Side-chain changes in a minibinder against a Corynebacterium DUF4259 protein

The surface covered by the binder was a largely helical face of a DUF4259 domain-containing protein from Corynebacterium, rich in aspartate and glutamate, with hydrophobic side chains among them. The binder, 63 residues long, presented its first helix to this face. All structures and effects on binding were computed, and none was measured.

Target sequence: MSNWDEFIFSEEDNADFLDELADLDGPDIAGALVDAVNVALREEQSGSVDYSVGLCAATVAAIWCGAPFSTATVADDHPFIRAHIGECPANLQEVALQLMDGEMERREDEEDLEAEGLETFVEALS

Starting binder: PPPGVSPEEQKQRLKEFRRARRKLSIARYRALGKASEGEKAAVEARYERDVAALRERYARYLQ

Structure prediction before any mutation:
């Protein structure tokens, strides 16, 4: 059973998203993360690509807020993930928490047991 | 998928759409960083207009 971060970062569209951020500086990366989370919050369909990308962005925000993570290879391939630990903007943290709380509720309501440890990332955003 | 569009083509066009939307979002964020409080509404309105135009261009694939 994979951990939440391994699960969410392994999706092809999420890997593509992270690759596209690689050439941006920190403020632009934070803006792209906020946008991805907000797109997901509008998307009400949990199976959509935009929803998954938003969860990926929120997971990066949680790591910046101090969440422990298991995906060392992904973090090494995308240095911005480690570079801003301790520096999560408050507006990003707020929208990321909103999305992740919603995912926690969806998983409980739909009895979705795929991947474990989402609650650790939600706690870091709290 | 829409009539006459393979699943592979629709997937590729949607990837193009999402990449383009992300570039608009980055441009919005940069503009907000430079904008005075009075200019922020105009930045948001331009972004919404540009996204709407982009959605119209890709409308066939967004159904």
């Amino acid at each position: 059973m994979s951990n939440w971060d391994e699960f969410i970062f392994s999706e092809e569209d999420n890997a593509d998203f992270l690759d596209e951020l690689a050439d941006l500086d920190g403020p632009d990366i934070a803006g792209a993360l906020v946008d991805a989370v907000n797109v997901a919050l509008r998307e009400e369909q949990s199976g959509s690509v935009d929803y998954s990308v938003g969860l990926c962005a929120a997971t990066v925000a949680a790591i910046w807020c101090g969440a422990p993570f298991s995906t060392a290879t992904v973090a090494d391939d995308h240095p911005f993930i480690r570079a801003h630990i301790g520096e999560c903007p408050a507006n990003l943290q707020e929208v990321a928490l909103q999305l992740m709380d919603g995912e926690m509720e969806r998983r409980e309501d739909e009895e979705d047991l795929e991947a474990e440890g989402l609650e650790t990332f939600v706690e870091a955003l709290s | 998928p829409p009539p006459g569009v393979s699943p592979e083509e629709q997937k590729q066009r949607l990837k193009e759409f999402r990449r383009a939307r992300r570039k608009l979002s980055i441009a919005r964020y940069r503009a907000l960083g430079k904008a005075s409080e009075g200019e922020k509404a105009a930045v948001e309105a331009r972004y919404e207009r540009d996204v709407a135009a982009l959605r119209e261009r890709y409308a066939r694939y967004l159904q």

Each design was made from the best binder so far, called the parent, and compared with it.

Design 1. V5I/R21S/R46V/R55V gave a predicted loss in affinity and could not be placed reliably on the target. Of the residues changed, only Arg21 had made steady contacts, lying against target Val39 and forming a salt bridge with Asp50. Serine is short and uncharged, so this change was the likeliest cause.

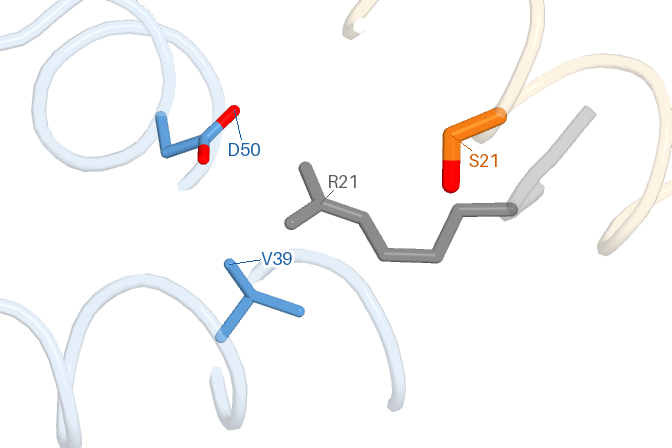
R21S beside target Val39 and Asp50, with the old side chain in gray, the new one in orange and target residues in blue. Each close-up shows one of several predicted models, with close polar atoms joined by dashes; the description keeps to bonds found in a majority of the models.

Design 2. For R21M/I26R, predicted affinity went down, and the binding mode was uncertain. Methionine kept a long side chain at 21 but no charge for target Asp50. Arginine put a charge where Ile26 had rested against target Leu24 and Asp28. Either change could have been responsible.

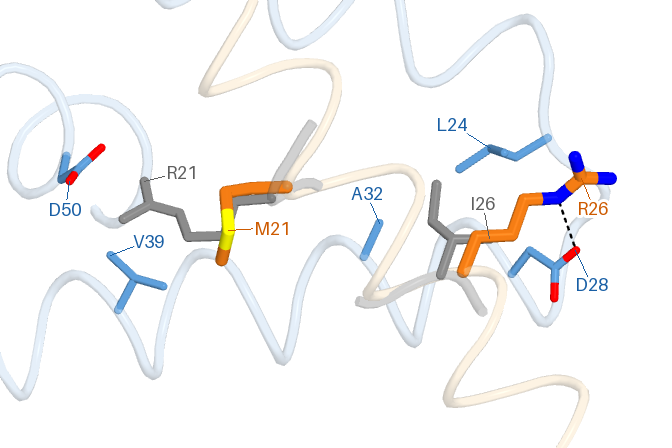
I26R and R21M with target Leu24, Asp28, Val39 and Asp50.

Design 3. K15N/R18M/R19S/Y29Q was predicted to bind more weakly than the parent and had no dependable placement. Lys15 had paired with target Glu12 and Asp16, Arg18 with Asp13, and Arg19 with Glu20. Neutralizing this stretch of the first helix probably cost much of its attraction, although Tyr29, which had lain against target Pro27 and Gly31, was also replaced.

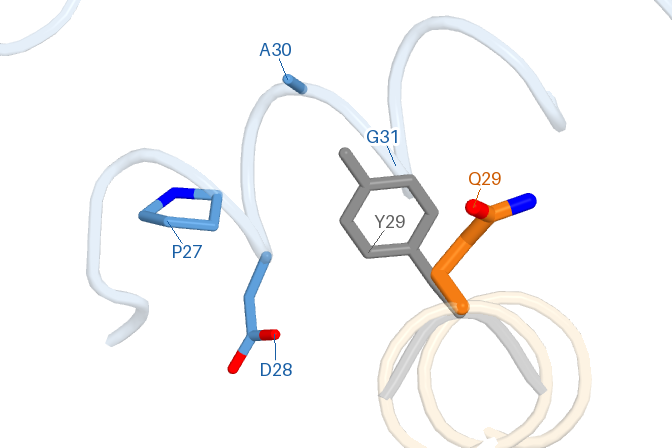
Y29Q, laid onto the parent's pose, near target Pro27 and Gly31.

Design 4. Y29D/A59P showed a loss in computed affinity, with no well-defined complex. Aspartate replaced the ring that had covered target Pro27 and Gly31 and brought a negative charge near Asp28 and Asp35, which may have repelled it. Ala59 had made no steady contact, but proline could have disturbed the second helix.

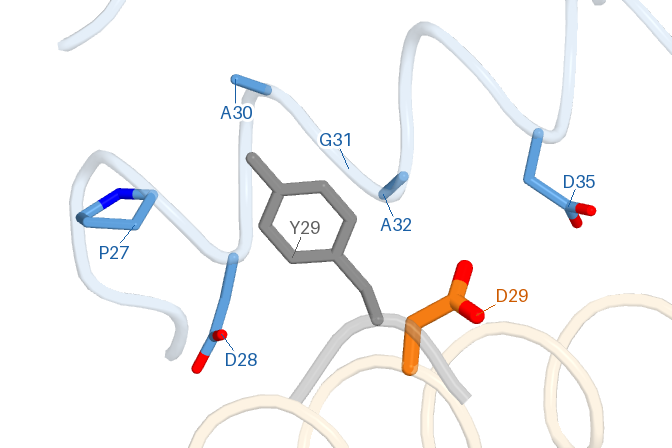
Y29D with target Pro27, Asp28, Gly31 and Asp35.

Design 5. With R21S/I26Y, expected affinity fell and the binder's position was unresolved. Serine again removed the charge that had paired with target Asp50. Tyrosine may also have been too bulky for the place Ile26 had occupied beside target Leu24.

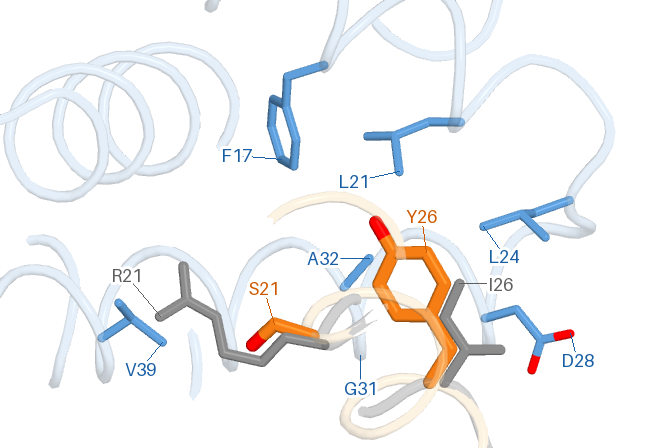
I26Y and R21S, laid onto the parent's pose, near target Leu24, Asp28 and Val39.

Design 6. K11T/Y47M was a weaker binder by prediction and was not docked with confidence. Lys11 had formed a salt bridge with target Glu12, which threonine cannot do. Tyr47, in the second helix, had only grazed target Asp35, though its replacement might have altered packing within the binder.

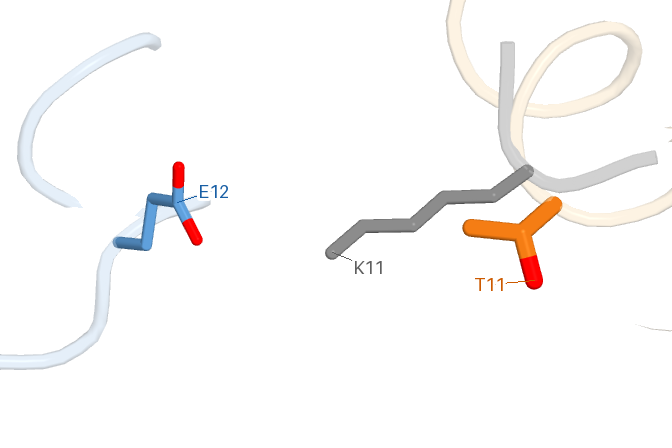
K11T beside target Glu12.

Design 7. R19N/R22M/S25Y/R30K brought a predicted loss in affinity and no reliable model of the complex. Arg19 and Arg22 had both paired with target Glu20, and Arg22 had also leaned on Phe17. Their replacements were neutral. Tyrosine added bulk where the small Ser25 had hydrogen-bonded to target Asp35, and lysine shortened the side chain that had reached Asp28.

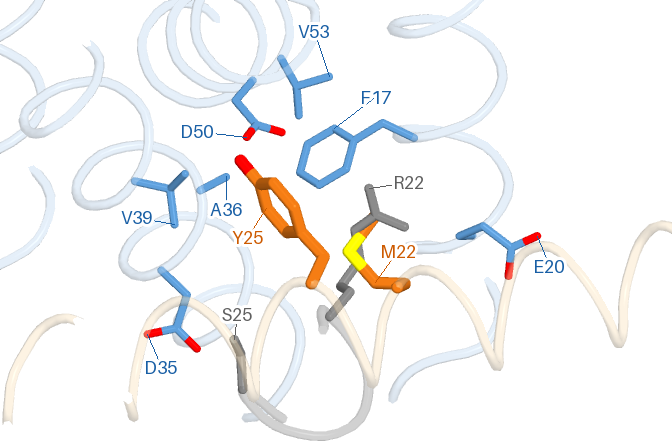
R22M and S25Y with target Phe17, Glu20 and Asp35.

Design 8. For K15R/R18W, computed affinity dropped and the pose became doubtful. Position 15 kept a positive charge for target Glu12 and Asp16, so the more drastic change was at 18. There arginine had both bridged to target Asp13 and rested on Val49, and a rigid, neutral tryptophan could supply only the nonpolar contact.

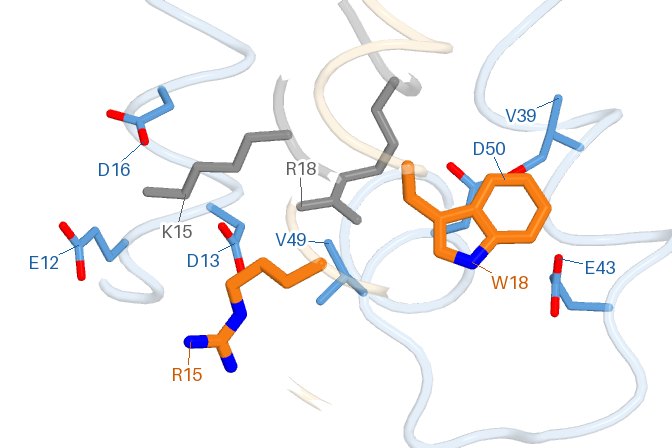
R18W and K15R with target Glu12, Asp13, Asp16 and Val49.

Design 9. K15Q/R30K was expected to bind less well than the parent, and its placement was uncertain. Glutamine lacked the charge with which Lys15 had engaged target Glu12 and Asp16. Lysine at 30 stayed positive but may have met target Asp28 less well than the broad guanidinium group of arginine.

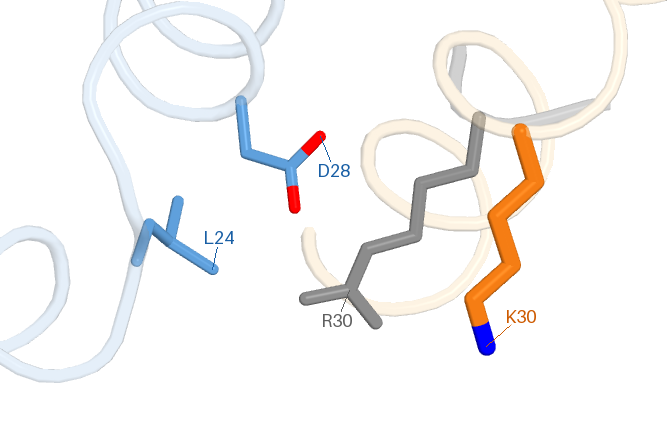
R30K near target Leu24 and Asp28.

Design 10. Y29N/G33E gave a large predicted gain in affinity and became the parent. Asn29 exchanged the tyrosine's contacts with target Pro27 and Gly31 for a hydrogen bond to Asp35, which a neutral amide can donate and the aspartate of design 4 ordinarily cannot. Ile26 lost touch with target Asp28. Glu33 made no steady contact, but replacing glycine may have stabilized the first helix, so the gain belonged to the pair.

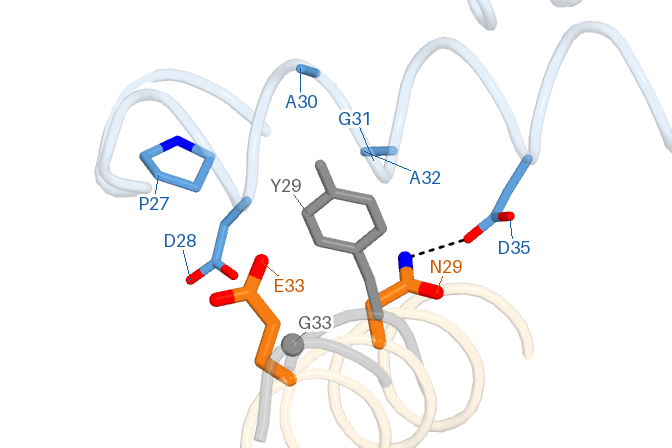
Y29N and G33E with target Pro27, Gly31 and Asp35.

Design 11. With R21S/N29R/E48L/A53R, predicted affinity fell sharply. Arg29 formed a salt bridge with target Asp35, lay against Gly31 and hydrogen-bonded to its backbone. However, Ser21 gave up the salt bridge to target Asp50, and Ser25 no longer nestled against Asp35. Positions 48 and 53 stayed out of steady contact. The new interactions evidently did not compensate for the other changes.

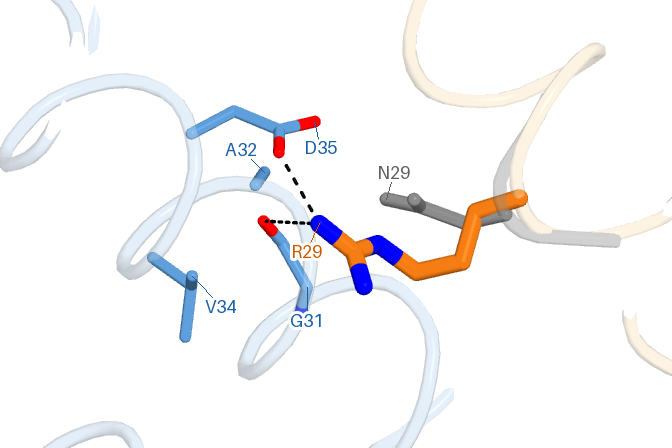
N29R with target Gly31 and Asp35.

Design 12. K15R/R18Y/R19K/N29Y was a much weaker binder in the model and had no trustworthy pose. Restoring Tyr29 removed the asparagine that had bonded to target Asp35. Positions 15 and 19 stayed positive, but tyrosine at 18 could not form a salt bridge with target Asp13, the same shortcoming as tryptophan in design 8.

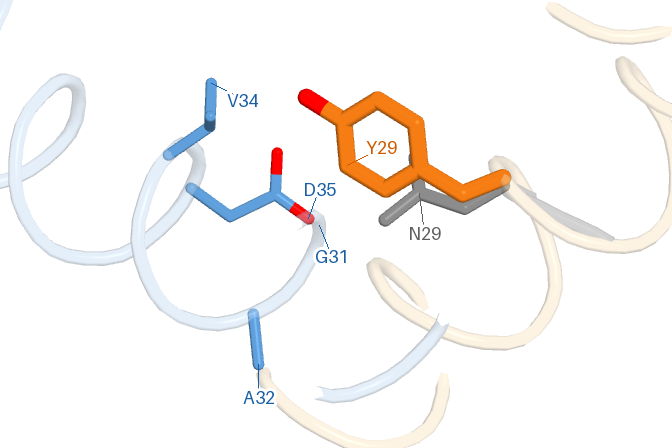
N29Y, laid onto the parent's pose, near target Gly31 and Asp35.

Design 13. K11F/R22V produced a large loss in computed affinity and left the complex ill defined. Hydrophobic residues replaced the lysine paired with target Glu12 and the arginine paired with Glu20. Valine was probably also too short to reach target Phe17 as Arg22 had.

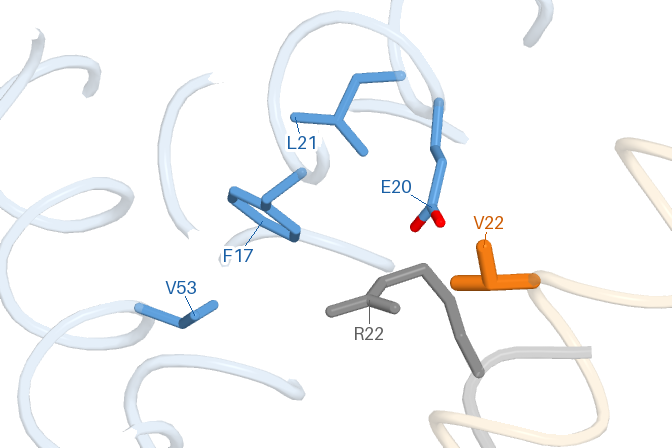
R22V with target Phe17 and Glu20.

Design 14. For Q12E/V51L, predicted affinity was about level, and the parent was retained. Neither position, one in each binder helix, touched the target steadily before or after. The hydrogen bond from Ser25 to target Asp35 disappeared, suggesting that this bond was not essential.

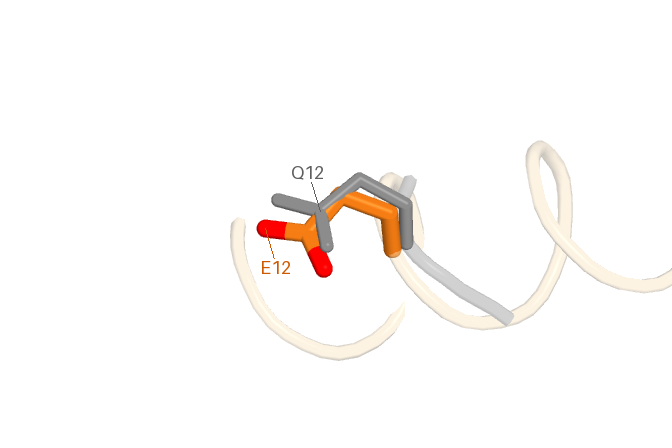
Q12E, with no target residue close enough to be drawn.

Design 15. K15L/R18Q/R19E/R21A was predicted to bind more weakly than the parent. It adopted a different pose, having lost the basic residues that paired with target Glu12, Asp13, Asp16, Glu20 and Asp50. Leu15 now touched target Arg82, while Gln18 hydrogen-bonded to Arg82 and lay against Phe69 and Ile85. Ala21 only brushed Ile85, and Glu19 found no steady partner. These charges had apparently helped to select the original site.

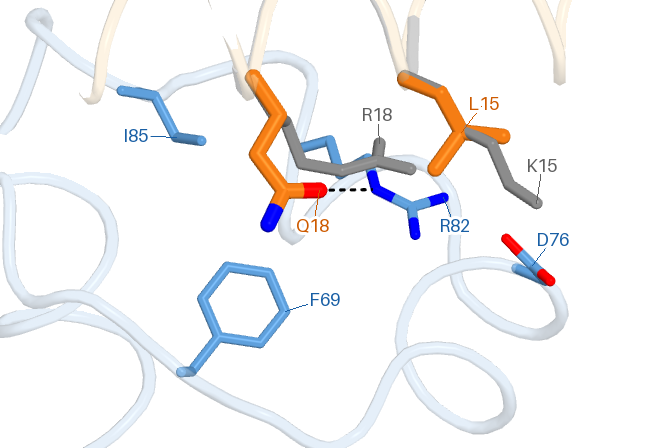
R18Q and K15L near target Phe69, Arg82 and Ile85, with the parent laid onto the new pose.

Design 16. R18K/I26D gave a large predicted loss in affinity and could not be positioned with confidence. Lysine kept the charge at 18 but may not have matched the fit of arginine against target Asp13 and Val49. Aspartate replaced the hydrophobic partner of target Leu24 and put a negative charge near Asp28, which could also explain the loss.

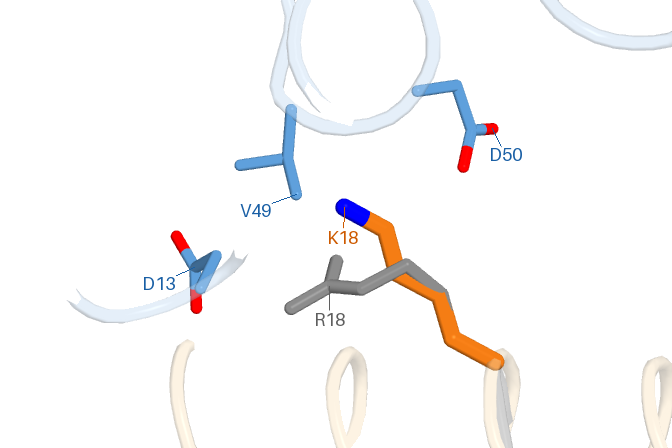
R18K, laid onto the parent's pose, near target Asp13, Val49 and Asp50.

Design 17. With A27E/E44L/V51L/R55E, predicted affinity rose, and this design became the parent. Position 27 lay in the first helix and the others in the second. None contacted the target steadily before or after, so their contacts did not explain the gain. An effect on the binder's own fold was possible, although V51L had brought no gain alongside Q12E in design 14.

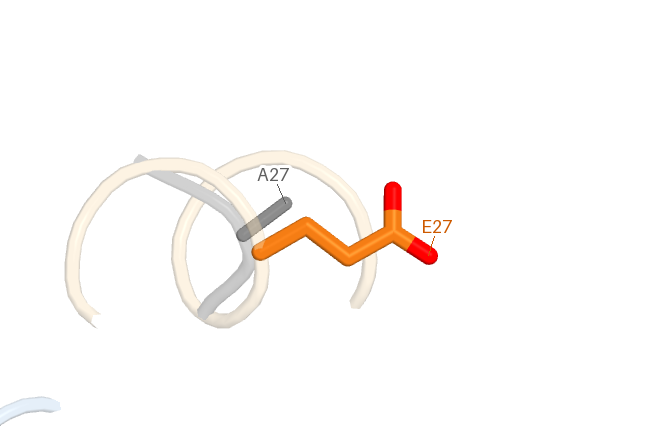
A27E, with no target residue near enough to be shown.

Design 18. K11E/R19W/R28Y/R30Q was modelled as a far weaker binder, with no reliable placement. In the parent, Arg19 had paired with target Glu20, Arg28 with Asp35, and Arg30 with Asp28. All became neutral, probably weakening attraction along much of the helix. Lys11 had only skimmed target Glu12, but glutamate there may have added repulsion.

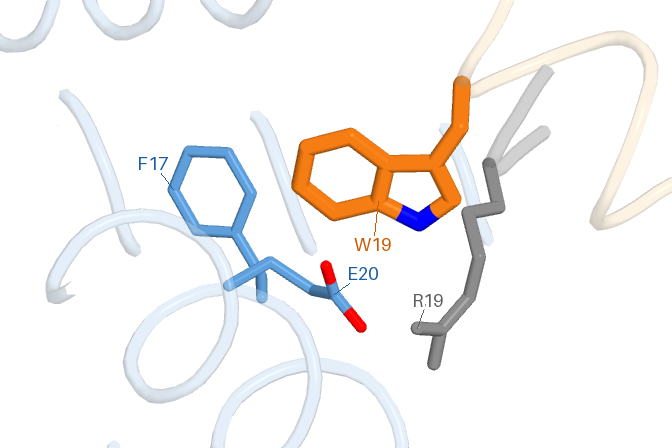
R19W beside target Phe17 and Glu20.

Design 19. R21H/E55F showed a large loss in predicted affinity. Arg21 had lain against target Val39 and bridged to Asp50, whereas histidine, shorter and mostly uncharged, made no steady contact. Position 55 was not in steady contact with either side chain. The loss therefore pointed to position 21, though an indirect effect of Phe55 could not be excluded.

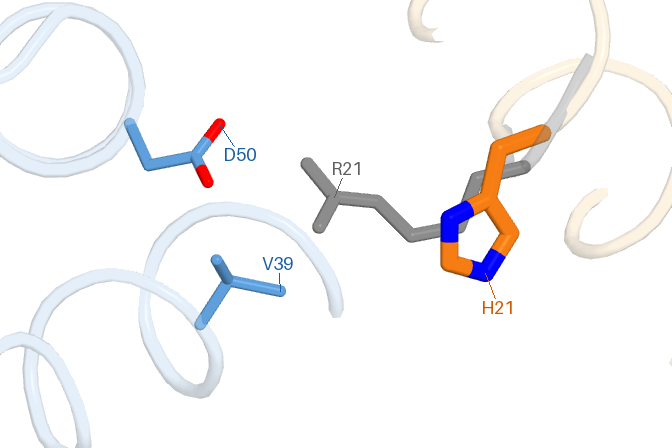
R21H with target Val39 and Asp50.

The best binder overall was design 17, which carried A27E/Y29N/G33E/E44L/V51L/R55E relative to the start. Its predicted affinity was far higher than that of the starting binder, and its interface was modelled with confidence.

Final binder: PPPGVSPEEQKQRLKEFRRARRKLSIERNRALEKASEGEKAAVLARYERDLAALEERYARYLQ

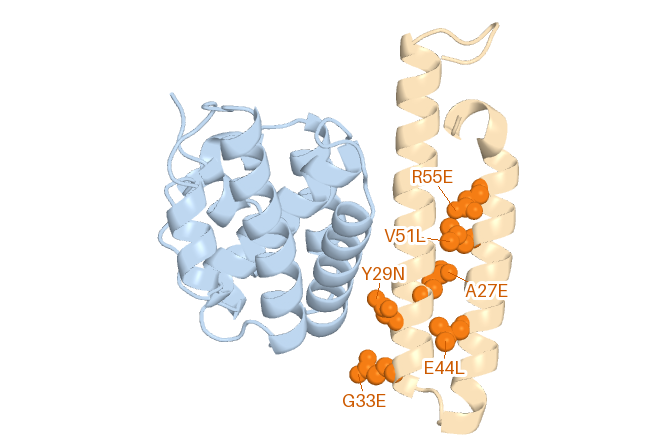
The final complex, with the target in pale blue, the binder in pale orange and the side chains that differ from the start as orange spheres.

Against this target, the predictions favored a helix lined with long, positive side chains. Binder Lys15 paired with target Glu12 and Asp16, Arg18 with Asp13, Arg19 and Arg22 with Glu20, Arg21 with Asp50, Arg28 with Asp35, and Arg30 with Asp28. Arginine seemed especially suitable at 18, 21 and 22, where it also rested against target Val49, Val39 and Phe17, respectively. Among these charges, the favored arrangement had hydrophobic Ile26 against target Leu24, and small polar residues, Ser25 and Asn29, hydrogen-bonding to Asp35.

Because changes always came in groups, the need for any one residue remained an inference. The predictions nevertheless argued against neutralizing or reversing the interface charges, and against a charged or aromatic residue at 26. Designs that exchanged lysine and arginine also fared poorly, so conserving charge could not be assumed safe. Added glutamates were tolerated at 12, 27, 33 and 55, outside the contact surface, but were best avoided where the binder faced the target's own acidic side chains.